# Mutations in a minibinder against the phage gp6-like head-tail connector protein

The target was the phage gp6-like head-tail connector protein.

Target sequence: MIVPLADLKVHLRVDHDAEDWLITNIGLAAELRVRNWIGRPIYAAAEDLPPATDPRYNRYQMVADEAIIVAIMQLADRMYQQRSGEGDSQGDAVPPRTVRDLLSGYRVFFPAPEAGEGW

Starting binder sequence: SLMRRFRRAARANGELPEFRRLVRAEDPQAFIERADAIGIDPLDAALVFNAAQQSPEDRREFFAD

Folding the sequences together gives this model.
Amino acid sequence: MIVPLADLKVHLRVDHDAEDWLITNIGLAAELRVRNWIGRPIYAAAEDLPPATDPRYNRYQMVADEAIIVAIMQLADRMYQQRSGEGDSQGDAVPPRTVRDLLSGYRVFFPAPEAGEGW
Amino acid sequence: SLMRRFRRAARANGELPEFRRLVRAEDPQAFIERADAIGIDPLDAALVFNAAQQSPEDRREFFAD
Repeated sequence: MIVPLADLKVHLRVDHDAEDWLITNIGLAAELRVRNWIGRPIYAAAEDLPPATDPRYNRYQMVADEAIIVAIMQLADRMYQQRSGEGDSQGDAVPPRTVRDLLSGYRVFFPAPEAGEGW
Repeated sequence: SLMRRFRRAARANGELPEFRRLVRAEDPQAFIERADAIGIDPLDAALVFNAAQQSPEDRREFFAD
């Protein structure tokens, strides 16, 4: 988890513990949506990066910097405001513009070759 | 409902047993990642996981046939 629960709660201005599981799960969903948008795995710290021998290794893997952290927090806030799960007001496969602006320089558009390329 | 919609999508992909296993394992990260991999909105997955952990009635519905 890149942005810890305590930091998420500060950003969301939540001062109680009744929603800790929900906020944790929303933080994980926000991280995943950021990862999907930029096309590269993101880790909280350098010690979390898989070595090249790990099946999870990706040549574009990265450690989250401040822009990534802010993007996760902004997306988590949007998700938290929409936590009712009702209606079709979202429809967001695409992150909000403010999040997209933060992430524009991080995007990778080159899918890895399929298995069997021999590289 | 969100719960019923999630179960239907998970069953259609042959993944409902795996999602049930992940709820029992209390592993929200794996649950949300797997939901995303089969095209389920990560927010919907986060809400379903939380409901299945926090609400006995929602948990019973999640595990119902």

All structures and binding effects described here were predicted by computation, and none was measured.

## E26P

Glu26, in a binder loop, only grazed target Trp21. With E26P, predicted affinity was lower than for the reference, meaning the best design so far, here the starting binder. Proline rested against Trp21, but binder Pro28, Ile32 and Leu47 lost their respective contacts with target Leu28, Ala29 and Arg83. A stiffer loop may have shifted the helices that followed it.

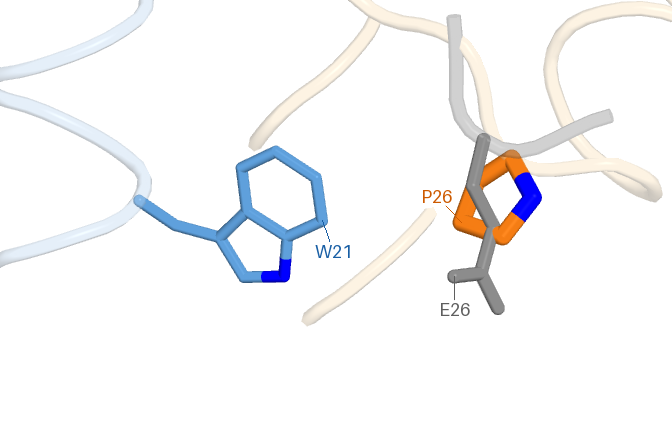
E26P beside target Trp21, with the old side chain in gray, the new one in orange and the target in blue. Each close-up shows one of several predicted models, with close polar atoms joined by dashes; a bond that most other predictions lack is treated as absent in the text.

## E26Q and L47F

This variant changed the same loop glutamate along with Leu47, which lay against target Arg83 from binder helix 4. After both mutations, the binder was predicted to hold the target more loosely than the reference did. Gln26 still only brushed target Trp21, while Phe47 kept Arg83 and reached target Leu22. However, binder Ile32 left target Ala29 and binder Gln54 left Trp21. Accommodating the ring may have disturbed the fit, though neither mutation was tested alone.

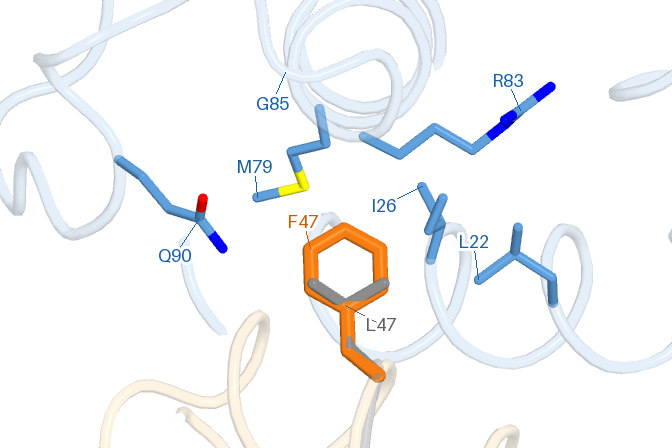
L47F among target Leu22, Ile26, Met79 and Arg83.

## R34L

Arg34, in binder helix 3, had no lasting contact with the target. In the prediction, R34L seemed to hurt binding. Leucine made no steady contact either, so the interface offered no explanation.

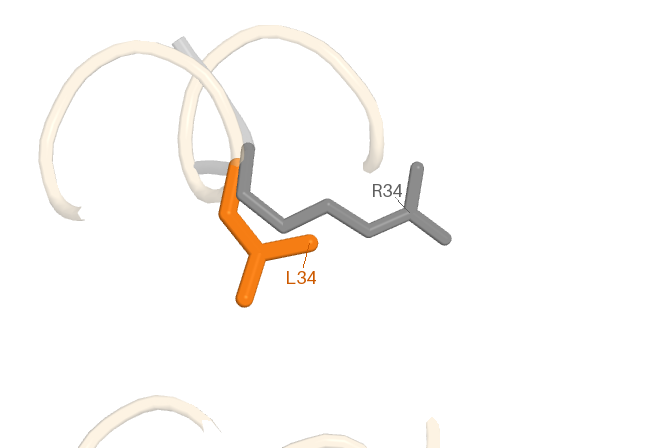
R34L, with no target residue near enough to be drawn.

## Q29L and L43V

Binder Gln29 in helix 3 touched target Leu28, and binder Leu43 in helix 4 touched target Met79. With Q29L and L43V, predicted affinity was far lower than the reference's. The binder could no longer be placed reliably on the target. Valine is shorter than leucine and less suited to a helix, so it may have fallen short of Met79, but Q29L could also have been responsible.

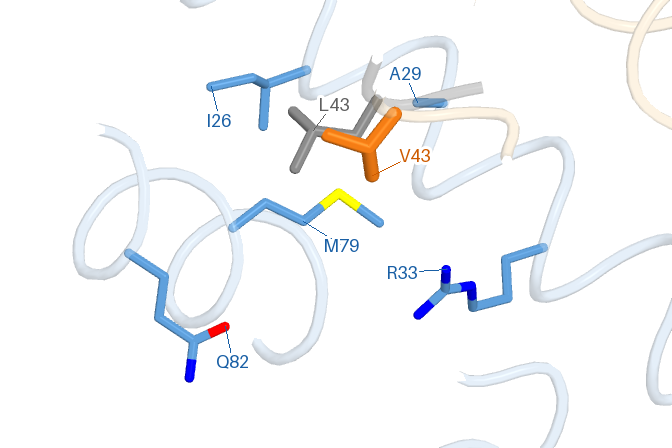
L43V near target Ile26, Ala29, Arg33, Met79 and Gln82.

## D36Q

Asp36, in binder helix 3, leaned on target Leu32 and hydrogen-bonded to target Asn36. After D36Q, the binder was expected to hold on far more loosely than the reference, and no dependable bound arrangement emerged. Glutamine adds a methylene group and removes the charge, either of which might have upset a closely fitted polar contact.

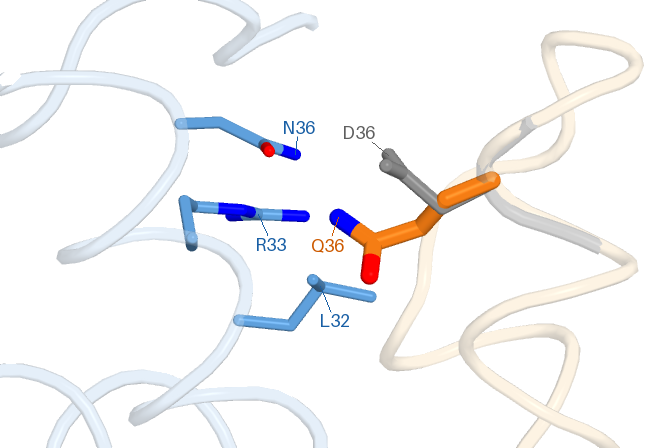
D36Q laid onto the reference's pose, with target Leu32, Arg33 and Asn36.

## P28E

Pro28, early in binder helix 3, sat against target Trp21 and Leu28. P28E appeared to hurt predicted binding severely, leaving the binder's position uncertain. Proline offers a compact nonpolar ring and suits the first turn of a helix. A flexible, charged glutamate was probably a poor match for those hydrophobic neighbors.

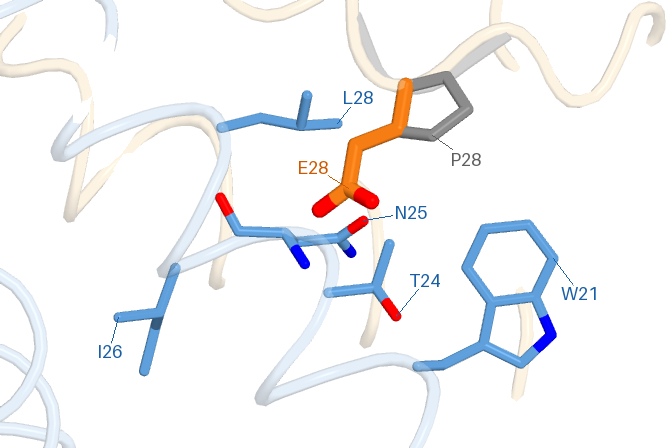
P28E superimposed on the reference's pose, near target Trp21, Asn25 and Leu28.

## A9T

Ala9, in binder helix 1, made no persistent target contact. For variant A9T, computed affinity was higher than the reference's, and it replaced the starting binder as the reference. Threonine did not engage the target either, so any benefit was presumably indirect.

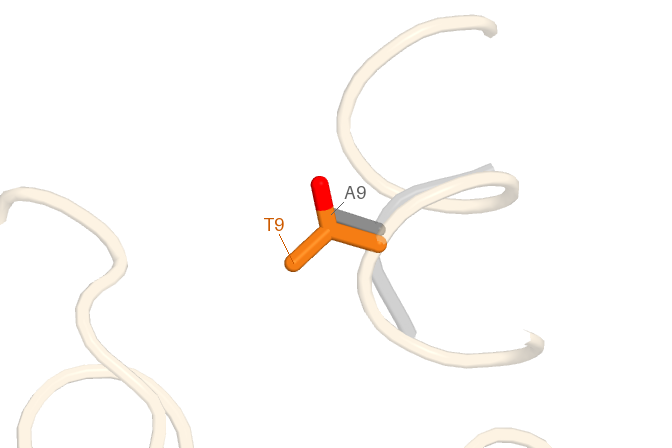
A9T, with no target residue within drawing distance.

## D36T

This mutation returned to binder Asp36, the partner of target Leu32 and Asn36. After D36T, the modelled hold on the target was far looser than the reference's, with no trustworthy placement. Threonine is uncharged and branches next to the backbone. Taken with D36Q, this suggested that the site depended on aspartate's shape, its charge or both, and that polarity alone was insufficient.

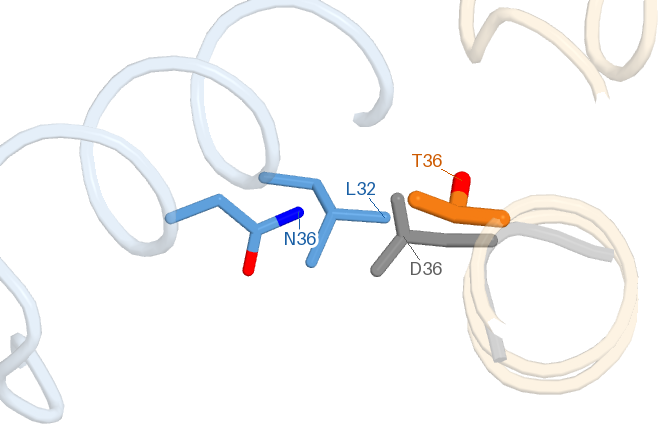
D36T beside target Leu32 and Asn36.

## E26Y and I32M

Binder Glu26 skimmed target Trp21, while Ile32 in binder helix 3 met target Asn25. Together, E26Y and I32M seemed very damaging to predicted binding. The complex was too uncertain for new contacts to be read. A bulky ring in the loop or a longer side chain against the target helix could have caused crowding, but their effects were not separated.

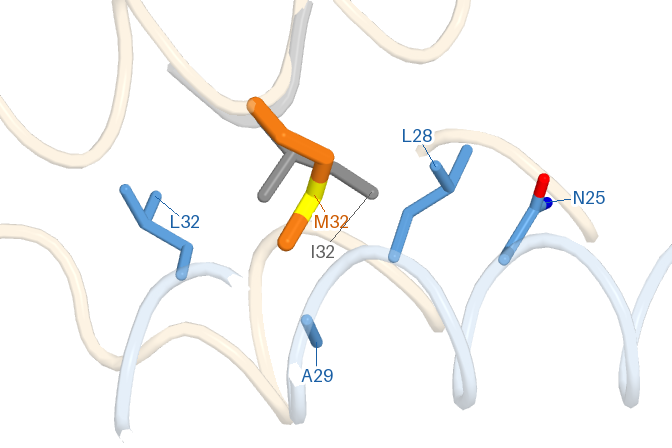
I32M overlaid on the reference's pose, with target Asn25, Leu28, Ala29 and Leu32.

## P17S and Q29R

Pro17 in binder helix 2 had no regular target partner, and binder Gln29 lay against target Leu28. With P17S and Q29R, predicted affinity rose above the reference's, and both mutations were carried forward alongside A9T. Ser17 stayed out of contact. Arg29 retained Leu28 and added a salt bridge to target Glu31. Arginine's aliphatic stem and charged tip suit such a pair of neighbors, making this a plausible source of the gain, although P17S may have contributed.

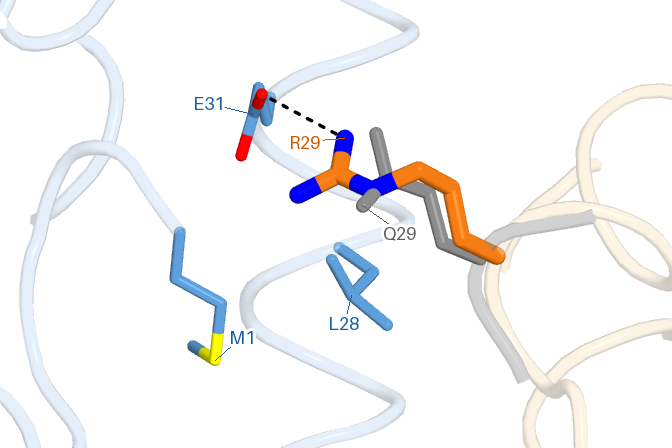
Q29R with target Met1, Leu28 and Glu31.

## L2M

Leu2, in binder helix 1, lacked a stable target contact. After L2M, the binder was predicted to hold on about as tightly as the reference, which was retained. Methionine also found no steady partner, consistent with a mild hydrophobic exchange outside the main interface.

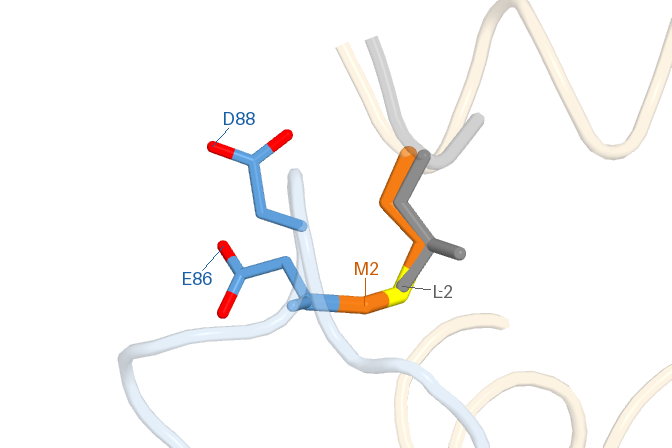
L2M with target Glu86 and Asp88.

## P28L

In the current reference, binder Pro28 rested on target Leu28. P28L appeared to weaken computed binding greatly, and the binder had no well-defined position. Since both a charged and a hydrophobic replacement had fared badly, proline's compact shape or backbone constraint probably mattered more than its nonpolar character alone.

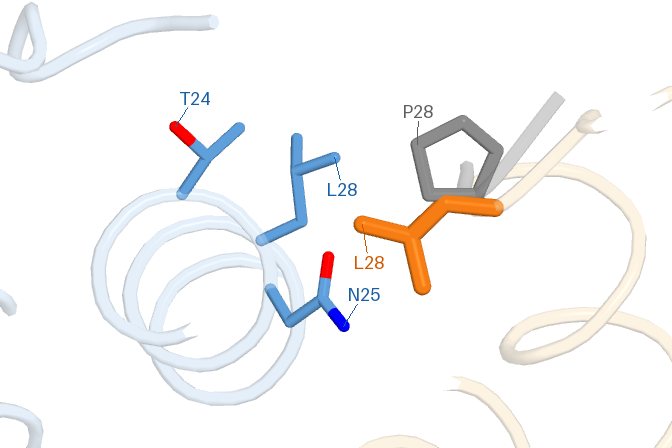
P28L near target Thr24, Asn25 and Leu28.

## A46Y

Ala46, in binder helix 4, placed its methyl group against target Asn25. Predicted affinity for variant A46Y fell far below the reference's. No reliable complex was obtained. Alanine lets helices approach closely, and there was probably no room between them for a tyrosine ring.

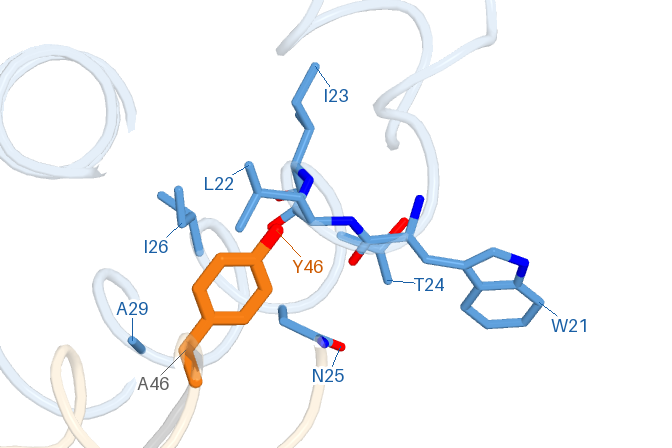
A46Y laid onto the reference's pose, among target Trp21, Leu22, Asn25, Ile26 and Ala29.

## R5K

Arg5, in binder helix 1, lay against target Asp88 and formed a salt bridge with it. After R5K, the expected hold on the target was about as tight as the reference's, and the mutation was not kept. Lysine preserved the charge but made only glancing contact with Asp88, suggesting that this salt bridge contributed little.

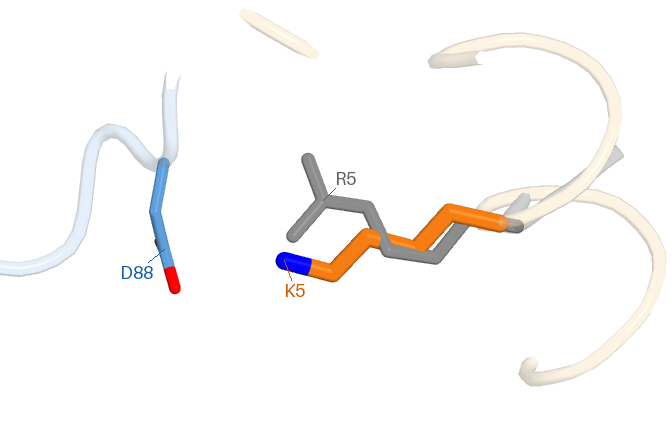
R5K beside target Asp88.

## E33M

Glu33, in binder helix 3, touched target Leu32. E33M seemed to hurt binding in the model. Although more hydrophobic, methionine scarcely reached Leu32. Glutamate may have positioned its methylene groups better against the leucine while keeping its charged end in water.

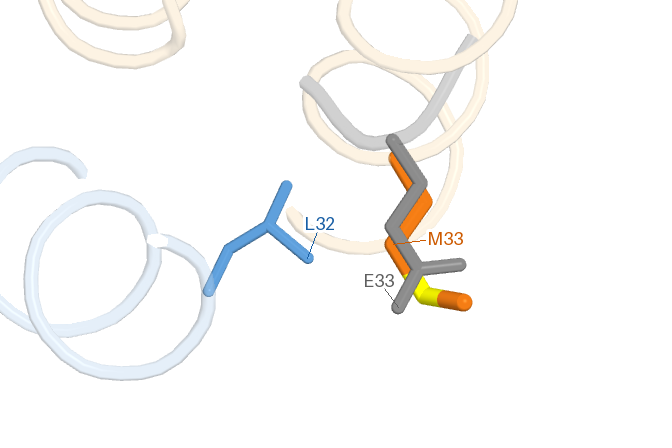
E33M beside target Leu32.

## R29Y and D36N

Binder Arg29 contacted target Leu28 and paired with target Glu31, while binder Asp36 engaged target Leu32 and Asn36. With R29Y and D36N, computed affinity was far lower than the reference's.

Tyr29 lay across target Leu28, Glu31 and Leu32, without the salt bridge, and the binder's new Asn36 preserved the aspartate's contacts. Binder Pro42 gained contact with target Arg33, while binder Ile32 lost target Asn25. Added packing apparently could not make up for removing one or both charges, though neither mutation could be blamed alone.

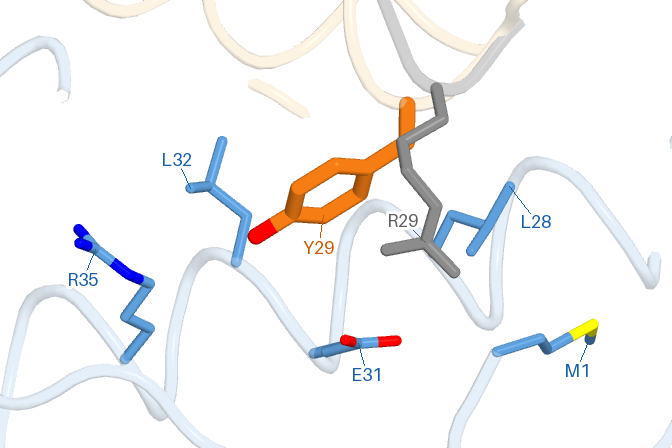
R29Y among target Met1, Leu28, Glu31, Leu32 and Arg35.

## N50T

Asn50, in binder helix 4, touched target Leu22 and hydrogen-bonded to its backbone. After N50T, the binder was predicted to hold on more tightly, and this variant became the reference.

Thr50 gave up the backbone bond, nestled against target Trp21 and Leu22, and hydrogen-bonded to target Asn25. Binder Gln53 also gained contact with Trp21 and a hydrogen bond to Asn25, and binder Pro28 reached Asn25. Threonine's methyl and hydroxyl groups probably suited this mixed nonpolar and polar patch, and its shorter reach may have let neighboring residues settle closer.

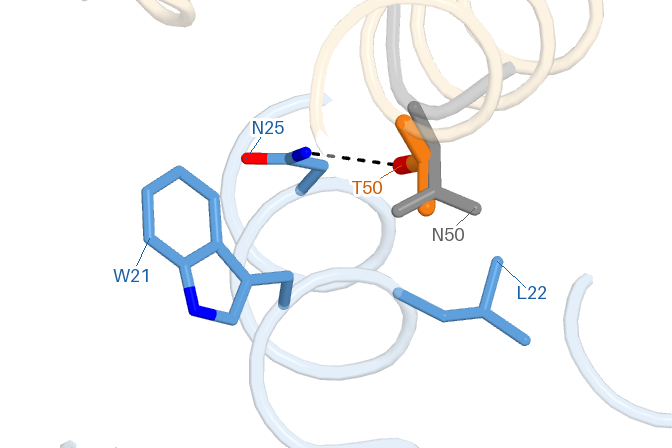
N50T with target Trp21, Leu22 and Asn25.

## I32H and Q54D

Binder Ile32 now rested on target Ala29, and Gln54 in binder helix 4 touched target Trp21. I32H with Q54D looked neutral for predicted binding, so the reference stood.

His32 hydrogen-bonded to target Asn25 and met target Leu28, Ala29 and Leu32, while Asp54 kept Trp21. Binder Glu26 and Pro28 gained packing against Trp21, and binder Glu33 traded Leu32 for a salt bridge with target Arg35. However, Pro28 lost Asn25, and binder Leu43 lost target Ile26. These gains and losses may have cancelled, as might the effects of the two mutations.

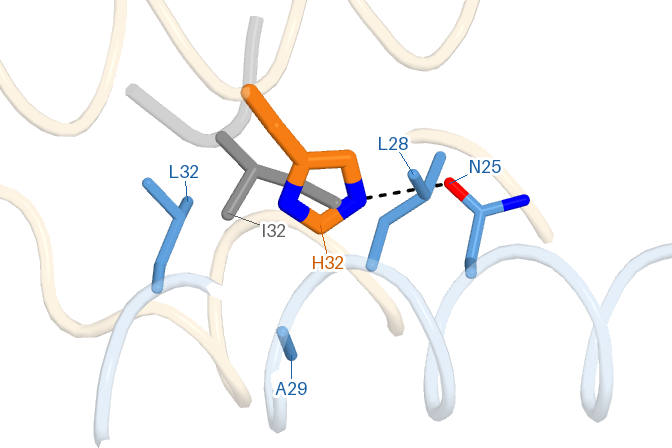
I32H among target Asn25, Leu28, Ala29 and Leu32.

## A9T, P17S, Q29R and N50T together

The best design overall carried these four mutations. Its predicted binding was far better than the starting binder's, and its interface was modelled with confidence.

Final binder sequence: SLMRRFRRTARANGELSEFRRLVRAEDPRAFIERADAIGIDPLDAALVFTAAQQSPEDRREFFAD

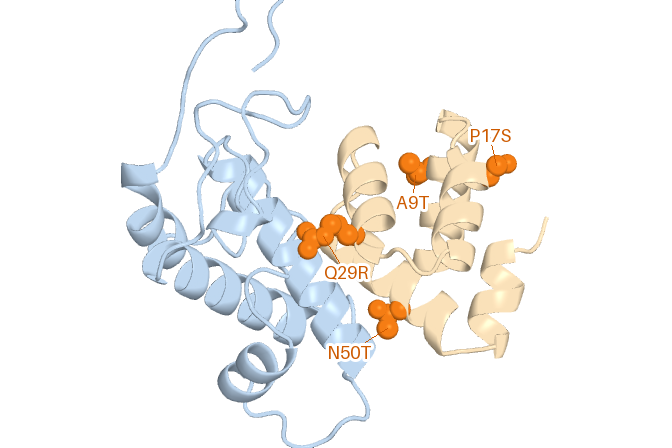
The whole final complex, with the target in pale blue, the binder in pale orange and side chains that differ from the start as orange spheres.

## What the predictions favored

Binder helices 3 and 4 carried the interface, mainly against the target's helical stretch from Trp21 to Asn36. In helix 3, the predictions favored proline at 28 against target Asn25 and Leu28, glutamate at 33 beside target Leu32, and aspartate at 36 bonded to target Asn36. Arginine at 29 complemented target Glu31, though its benefit was seen only together with P17S. Position 32, facing target Ala29, accepted isoleucine or, alongside Q54D, histidine.

In helix 4, they favored a small residue at 46 and threonine at 50, which shared the patch of target Trp21, Leu22 and Asn25 with binder Gln53 and Gln54. Nonpolar binder residues covered the adjoining target surface: Pro42 met Ala29 and Leu32, Leu43 met Ile26 and Met79, and Leu47 met Arg83. Binder Asp41, in the connecting loop, formed a salt bridge with target Arg33 but was never varied.

The predictions argued most clearly against the replacements tried at binder Pro28 and Asp36, and against bulk at 46. No variant that altered Glu26 helped, and neither greater hydrophobicity nor extra contact reliably improved predicted binding. They favored compact side chains where the helices met closely, with polar groups placed to reach target Asn25, Glu31, Arg33 and Asn36.